User: The target is the anti-sigma factor NepR domain-containing protein from Myxococcota.

Target sequence: MDQDPLDDVVRELLLERTQGLDGPRTAAFIDGWGSLMKLMRRVDLLMPAAPPEVLAALEAILRRIRQAQDRVLEDDD

Starting nanobody, numbered sequentially like the target: QVQLQESGGGLVQAGGSLRLSCAASGRTSSIMVAGWFRQAPGKEREFVAAIIRIVGSTYDADSVKGRFAISRDNAKNTVYLQMNSLKPEDTAVYYCAADVWGPSSILGGGYDYWGQGTQVTVSS

This is the structural model for those sequences.
Amino acid sequence: MDQDPLDDVVRELLLERTQGLDGPRTAAFIDGWGSLMKLMRRVDLLMPAAPPEVLAALEAILRRIRQAQDRVLEDDD
Amino acid sequence: QVQLQESGGGLVQAGGSLRLSCAASGRTSSIMVAGWFRQAPGKEREFVAAIIRIVGSTYDADSVKGRFAISRDNAKNTVYLQMNSLKPEDTAVYYCAADVWGPSSILGGGYDYWGQGTQVTVSS
Repeated sequence: MDQDPLDDVVRELLLERTQGLDGPRTAAFIDGWGSLMKLMRRVDLLMPAAPPEVLAALEAILRRIRQAQDRVLEDDD
Repeated sequence: QVQLQESGGGLVQAGGSLRLSCAASGRTSSIMVAGWFRQAPGKEREFVAAIIRIVGSTYDADSVKGRFAISRDNAKNTVYLQMNSLKPEDTAVYYCAADVWGPSSILGGGYDYWGQGTQVTVSS
């Protein structure tokens, strides 16, 4: 079993902090989560001459976050 | 990464029902938000319904409240739109949409993945 500490952080942000919120507040939280992730994917626009290693590092970070989200969501199902 | 395929569209008489399906393939375990949009000829695409995975919250456009219901079957990686009490005004191409993290606006159509659409025609 992969013991990634990132899972605990993602669980807190997505499940614990949304627990008890009504529909509109949950939607606003998820809108913010998604908006930040979309921004992080557009480093090419914010840093047009980004070195390839910077782009690769960002992709690796986003992949780790996505994998943690997958595990958290599968556990909550 | 995610592919979406709608099905279940067709011709139905007013007052009838249809159920649309949106089958997802690829990295479907990552989908946080799924939604349905529709576009009638000569009109802008409009929001119909959405579902957020972590709480199971659903959102419906005012024009379809009480008549349409979105639902999700995680085991089949499929999102449904149950459409009841259909009206000629519901005639449109219906698009499934999905987003891994959440779109920039759940109601506004900033989703990363879109299906090709399925035609729903409601005759009087």

Expert: All structures and binding changes here are a model's predictions, not observations.

User: Does Gly102→Lys in the nanobody's CDR3 make it a weaker binder?

Expert: Yes, it is predicted to be weaker. Neither version settles into a reliable pose, so contacts cannot explain why.

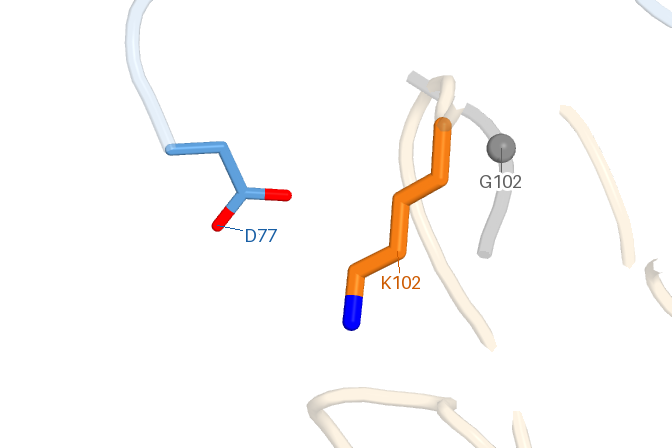
Gly102→Lys near target Asp77, with the old binder overlaid on the new pose (old side chain gray, new orange, target residues blue). The close-ups each come from a single predicted structure, whose polar contacts are dashed; only those that persist from model to model count as bonds in the text.

User: Does Asp99→Tyr in CDR3 compromise binding relative to the parent sequence?

Expert: Yes, predicted binding suffers. An aromatic ring replaces a negative charge, but the pose is uncertain with either.

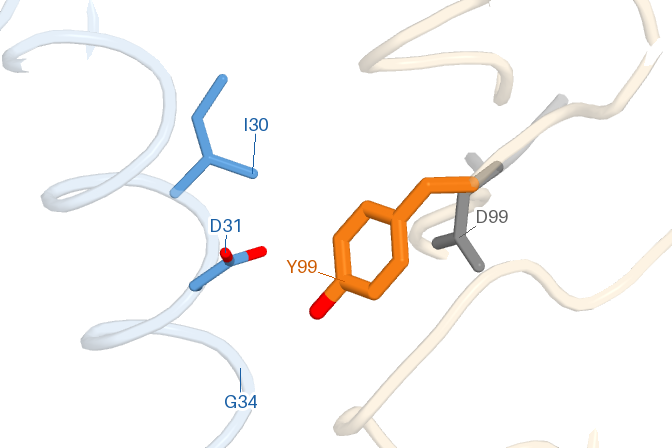
Asp99→Tyr with target Ile30, Asp31 and Gly34, the old binder overlaid on the new pose.

User: Would Trp101→Leu in CDR3 leave the nanobody binding any differently?

Expert: Yes, more weakly, according to the model. The side chain shrinks, though without a dependable pose no lost contact can be identified.

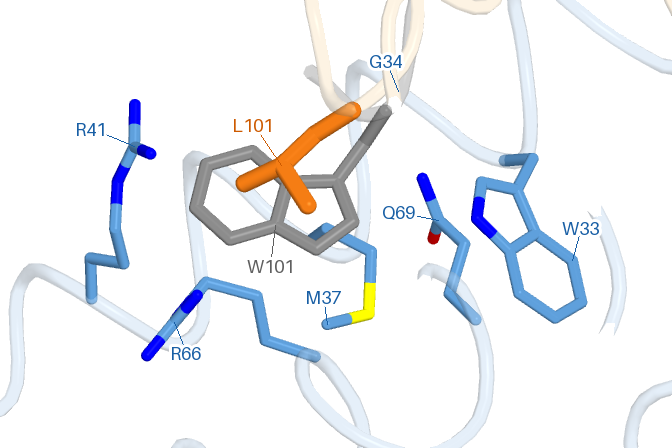
Trp101→Leu amid target Trp33, Gly34, Met37, Arg41, Arg66 and Gln69.

User: Does the Ser105→Gly variant, also in CDR3, outperform the parent sequence?

Expert: No, predicted binding is on par. A pose does emerge, with the glycine backbone hydrogen-bonding to target Asp31, but the edit is not kept.

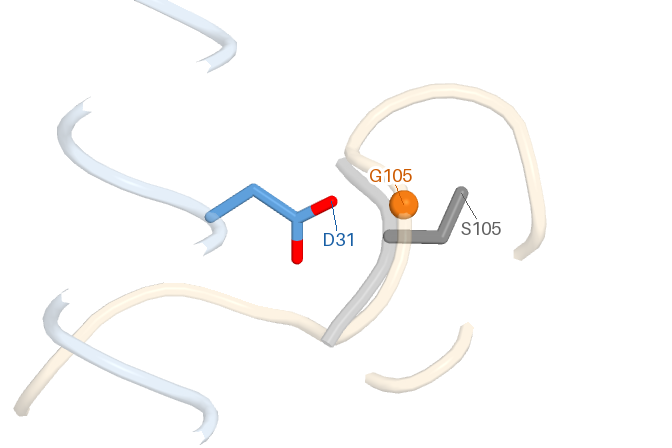
Ser105→Gly beside target Asp31.

User: Does Tyr59→Glu in CDR2 weaken binding?

Expert: No, computed binding is about unchanged. The glutamate rests against target Ala27, whereas the tyrosine has no trustworthy placement to compare. The parent sequence stays.

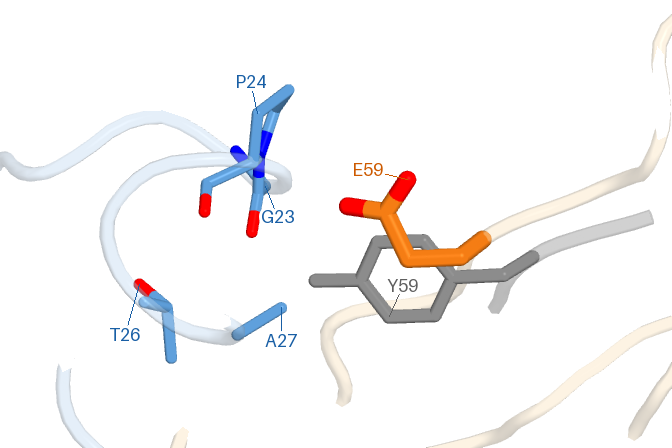
Tyr59→Glu with target Gly23, Pro24, Thr26 and Ala27.

User: Does Gly102→Tyr compromise binding?

Expert: Yes, the model expects it to. The pose remains unresolved, but since lysine also does worse, this position may need glycine's small size or flexibility.

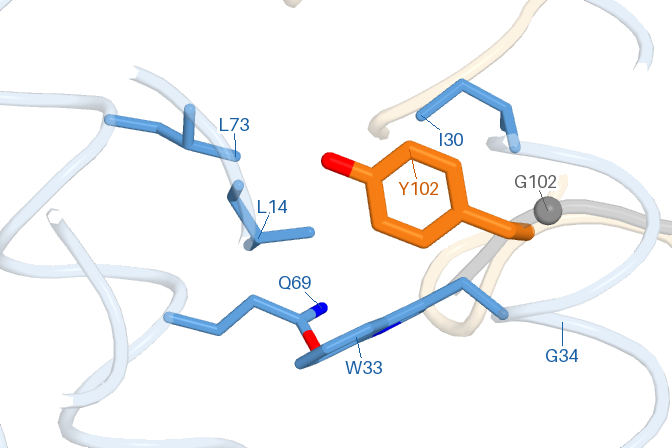
Gly102→Tyr with target Leu14, Ile30, Trp33, Gly34, Gln69 and Leu73.

User: Would Asp112→Glu in CDR3 change binding?

Expert: No, essentially no change is predicted. The acid grows by one carbon, the pose stays uncertain, and the edit is dropped.

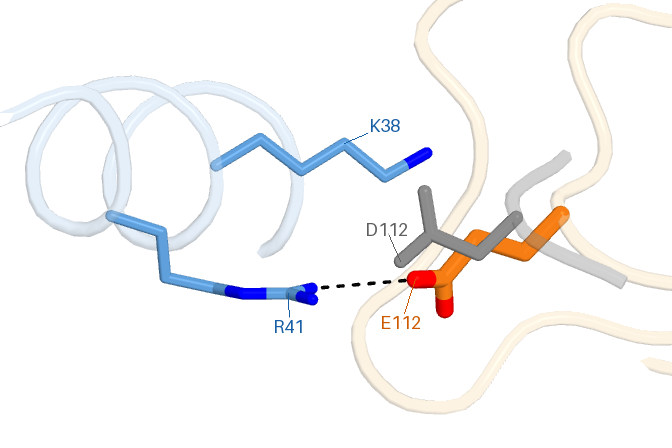
Asp112→Glu near target Lys38 and Arg41.

User: Is it correct that Asp99→Glu outperforms the parent sequence?

Expert: No, it underperforms in the prediction. No reliable contacts explain this, but keeping the charge appears insufficient, so aspartate's shorter length may matter.

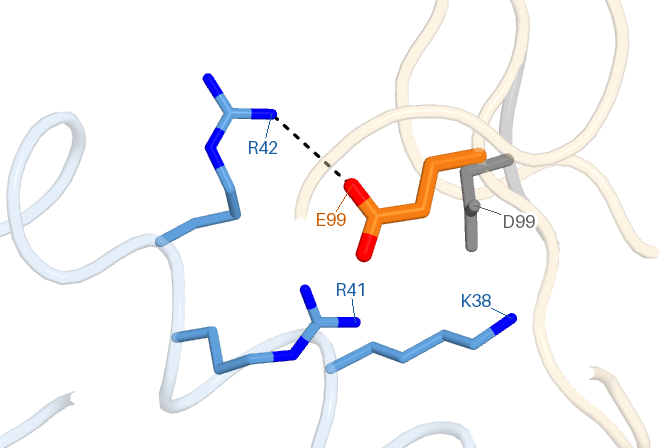
Asp99→Glu with target Lys38, Arg41 and Arg42, the old binder overlaid on the new pose.

User: Does Pro103→Arg in CDR3 make a weaker binder?

Expert: Yes, weaker as modelled. Proline may help shape the loop, though neither version has a pose firm enough to tell.

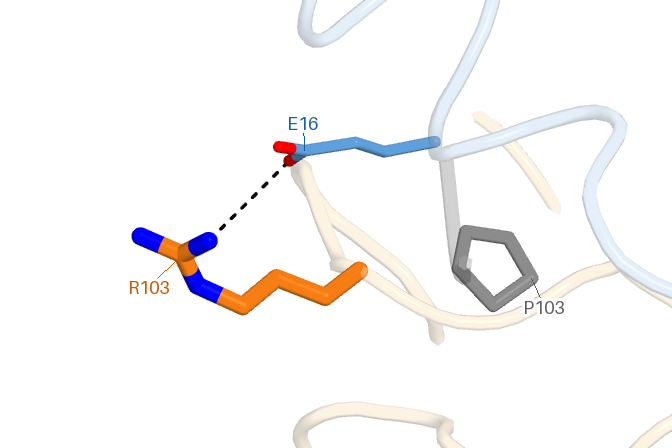
Pro103→Arg near target Glu16, the old binder overlaid on the new pose.

User: Does Gly110→Arg in CDR3 compromise binding?

Expert: No, it is predicted to roughly match the parent sequence. The added charge brings no definite pose, and the starting nanobody remains the parent.

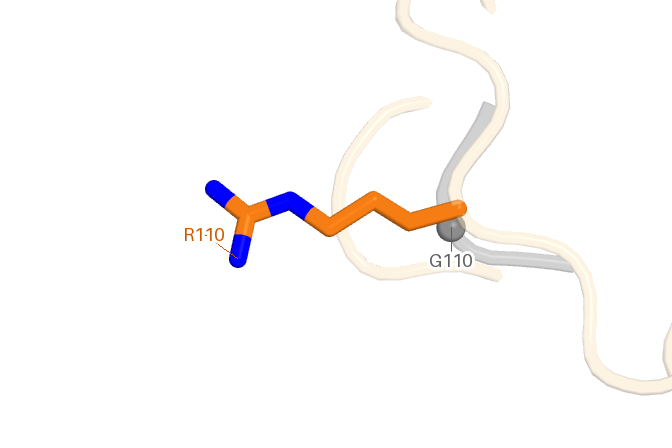
Gly110→Arg, with no target residue close enough to draw.

User: Would Met32→Phe in CDR1 alter binding?

Expert: Yes, predicted binding is stronger. The previously unsettled nanobody now has a defined pose, with Phe32 against target Leu14, Ile30 and Leu73. A rigid ring probably fills this hydrophobic patch better than flexible methionine. This variant becomes the parent sequence.

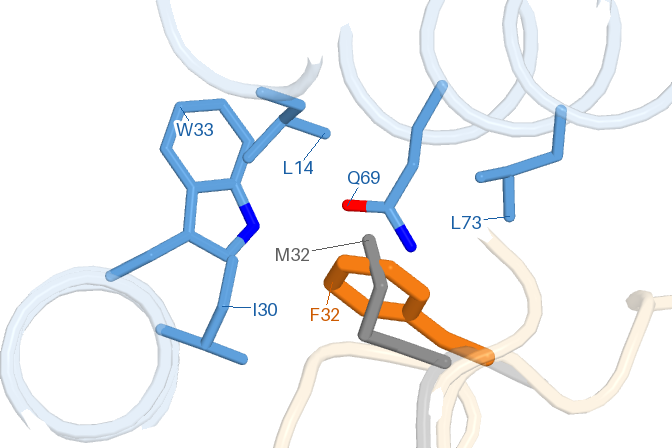
Met32→Phe among target Leu14, Ile30, Trp33, Gln69 and Leu73.

User: Does Ser105→Lys outperform this new parent sequence?

Expert: No, it is expected to bind less well. Like serine, lysine only grazes target Asp31, forming no salt bridge. Binder Ile106 gains contact with that aspartate, but binder Ile54 loses target Leu14 and Leu73, and binder Ser104 stops packing against target Ser35. Since glycine is tolerated in the starting nanobody, a long, charged side chain may be what shifts the fit.

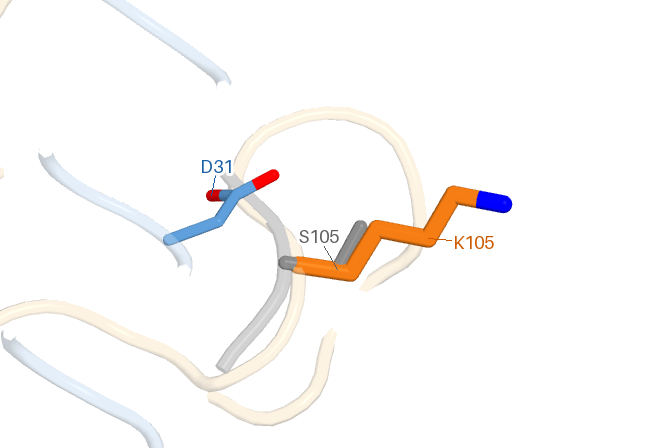
Ser105→Lys beside target Asp31.

User: Does Ser104→His in CDR3 weaken binding?

Expert: Yes, the predicted loss is large. Serine nestles against target Ser35 and Lys38, while histidine leaves no reliable pose. Its ring may be too bulky to lie against that helix.

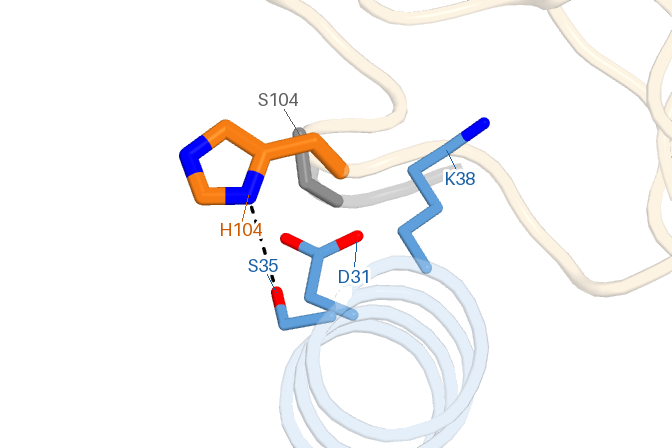
Ser104→His with target Asp31, Ser35 and Lys38.

User: Does Ser104→Gln compromise binding?

Expert: Yes, though the computed loss is smaller than with histidine. The pose that holds serine against target Ser35 and Lys38 again becomes uncertain. Both replacements are polar but larger, which suggests limited room.

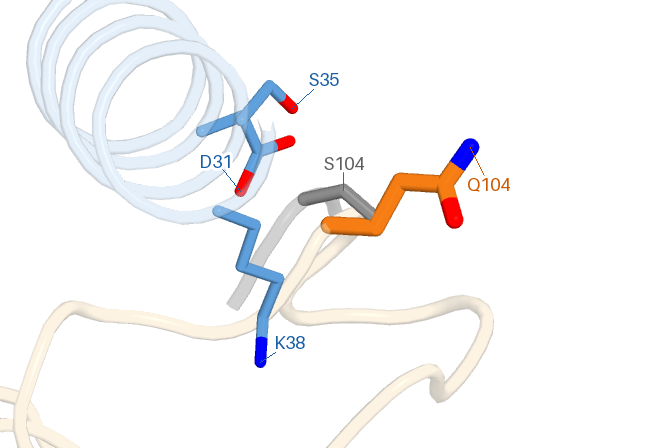
Ser104→Gln with target Asp31, Ser35 and Lys38.

User: Would Ile52→Gln in CDR2 make any difference?

Expert: Yes, predicted binding is far weaker. Isoleucine only brushes target Thr26 and Ile30, yet glutamine leaves the pose undefined. Such light contacts hardly explain the loss; the branched hydrophobic side chain may also support the binder's own loops.

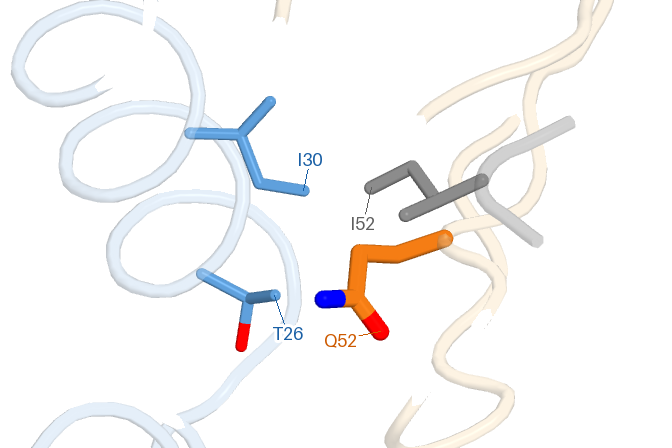
Ile52→Gln near target Thr26 and Ile30.

User: Does Arg53→Leu in CDR2 outperform the parent sequence?

Expert: No, it falls far short in the model. Arginine lies against target Leu73 and forms a salt bridge with target Asp77. Leucine cannot pair with that acid and yields no dependable pose, so the charge pair is probably an anchor.

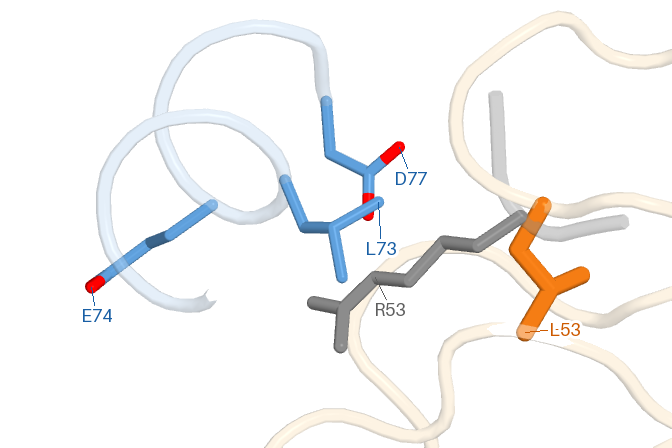
Arg53→Leu with target Leu73, Glu74 and Asp77.

User: Does Val55→Arg in CDR2 make a weaker binder?

Expert: No, a far stronger one is predicted. Valine makes no lasting target contact. Arginine hydrogen-bonds to the backbone of target Leu15 and Thr18 and to the Thr18 side chain, while its own backbone bonds to target Asp76. Its reach and multiple donors likely suit the exposed oxygens at this helix end.

Nearby, binder Arg53 adds packing against target Asp77, binder Ile54 trades target Leu73 for Ile30, and binder Tyr59 swaps a hydrogen bond to the target Gly23 backbone for contact with Pro24. This variant, carrying Phe32 and Arg55, becomes the parent sequence.

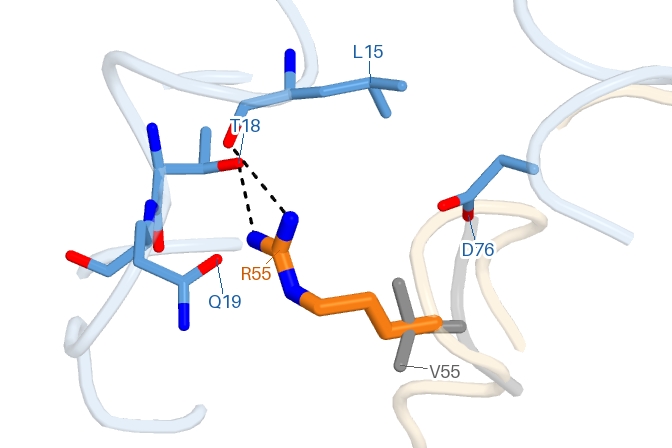
Val55→Arg with target Leu15, Thr18, Gln19 and Asp76.

User: Does Trp101→Met compromise binding?

Expert: No, it is a predicted improvement, and the edit is kept. Methionine retains tryptophan's backbone hydrogen bond to target Trp33 and its packing against target Met37 and Arg66, while exchanging target Arg41 and Leu62 for Ile65. Binder Asp99 and Asp112 gain salt bridges to target Lys38, which loses its hydrogen bond to binder Ser104.

A flexible, unbranched chain may fit between the helices and let those charges meet. Smaller size alone may not suffice, since leucine does worse than tryptophan, albeit in the starting nanobody.

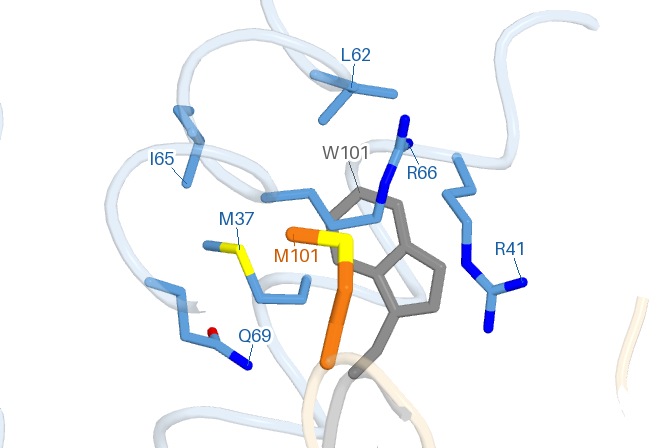
Trp101→Met among target Met37, Arg41, Leu62, Ile65, Arg66 and Gln69.

User: Which design is best overall?

Expert: The one combining Met32→Phe, Val55→Arg and Trp101→Met, which has a confidently modelled interface and is predicted to bind far better than the start.

Its sequence: QVQLQESGGGLVQAGGSLRLSCAASGRTSSIFVAGWFRQAPGKEREFVAAIIRIRGSTYDADSVKGRFAISRDNAKNTVYLQMNSLKPEDTAVYYCAADVMGPSSILGGGYDYWGQGTQVTVSS

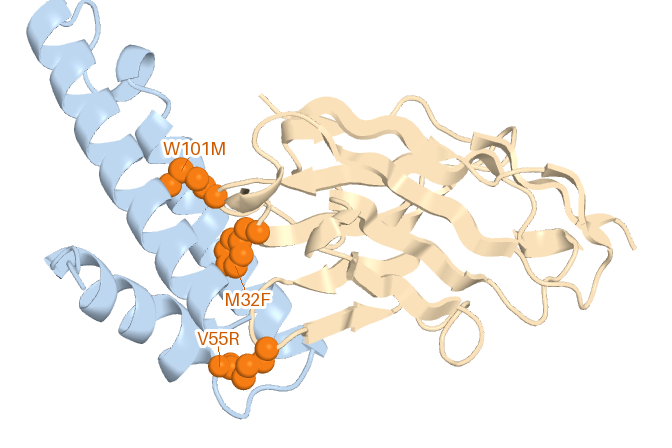
The whole final complex, with the target pale blue, the binder pale orange and the changed side chains as orange spheres.

User: What does this target want from a binder?

Expert: The predictions favor a hydrophobic center on its helices, flanked by polar anchors. In the center, aromatic binder Phe32 and aliphatic Ile54 cover target Leu14, Leu15, Ile30 and Leu73. Flexible binder Met101 meets target Met37, Ile65 and Arg66, while binder Ile52, Tyr59 and Ile106 gather around target Ala27.

On one flank, the model favors arginines: binder Arg53 pairs with target Asp77, and binder Arg55 hydrogen-bonds to target Leu15 and Thr18. On the other it favors acids, with binder Asp99 and Asp112 at target Lys38 and the latter also reaching Arg41. The CDR3 backbone adds hydrogen bonds to target Asp31, Trp33, Ser35 and Gln69.

The predictions argue against larger side chains at binder position 104, lysine at 105, glutamine at 52 and losing the arginine at 53. With less structural evidence, they also favor keeping binder Asp99, Gly102 and Pro103, and avoiding leucine at 101.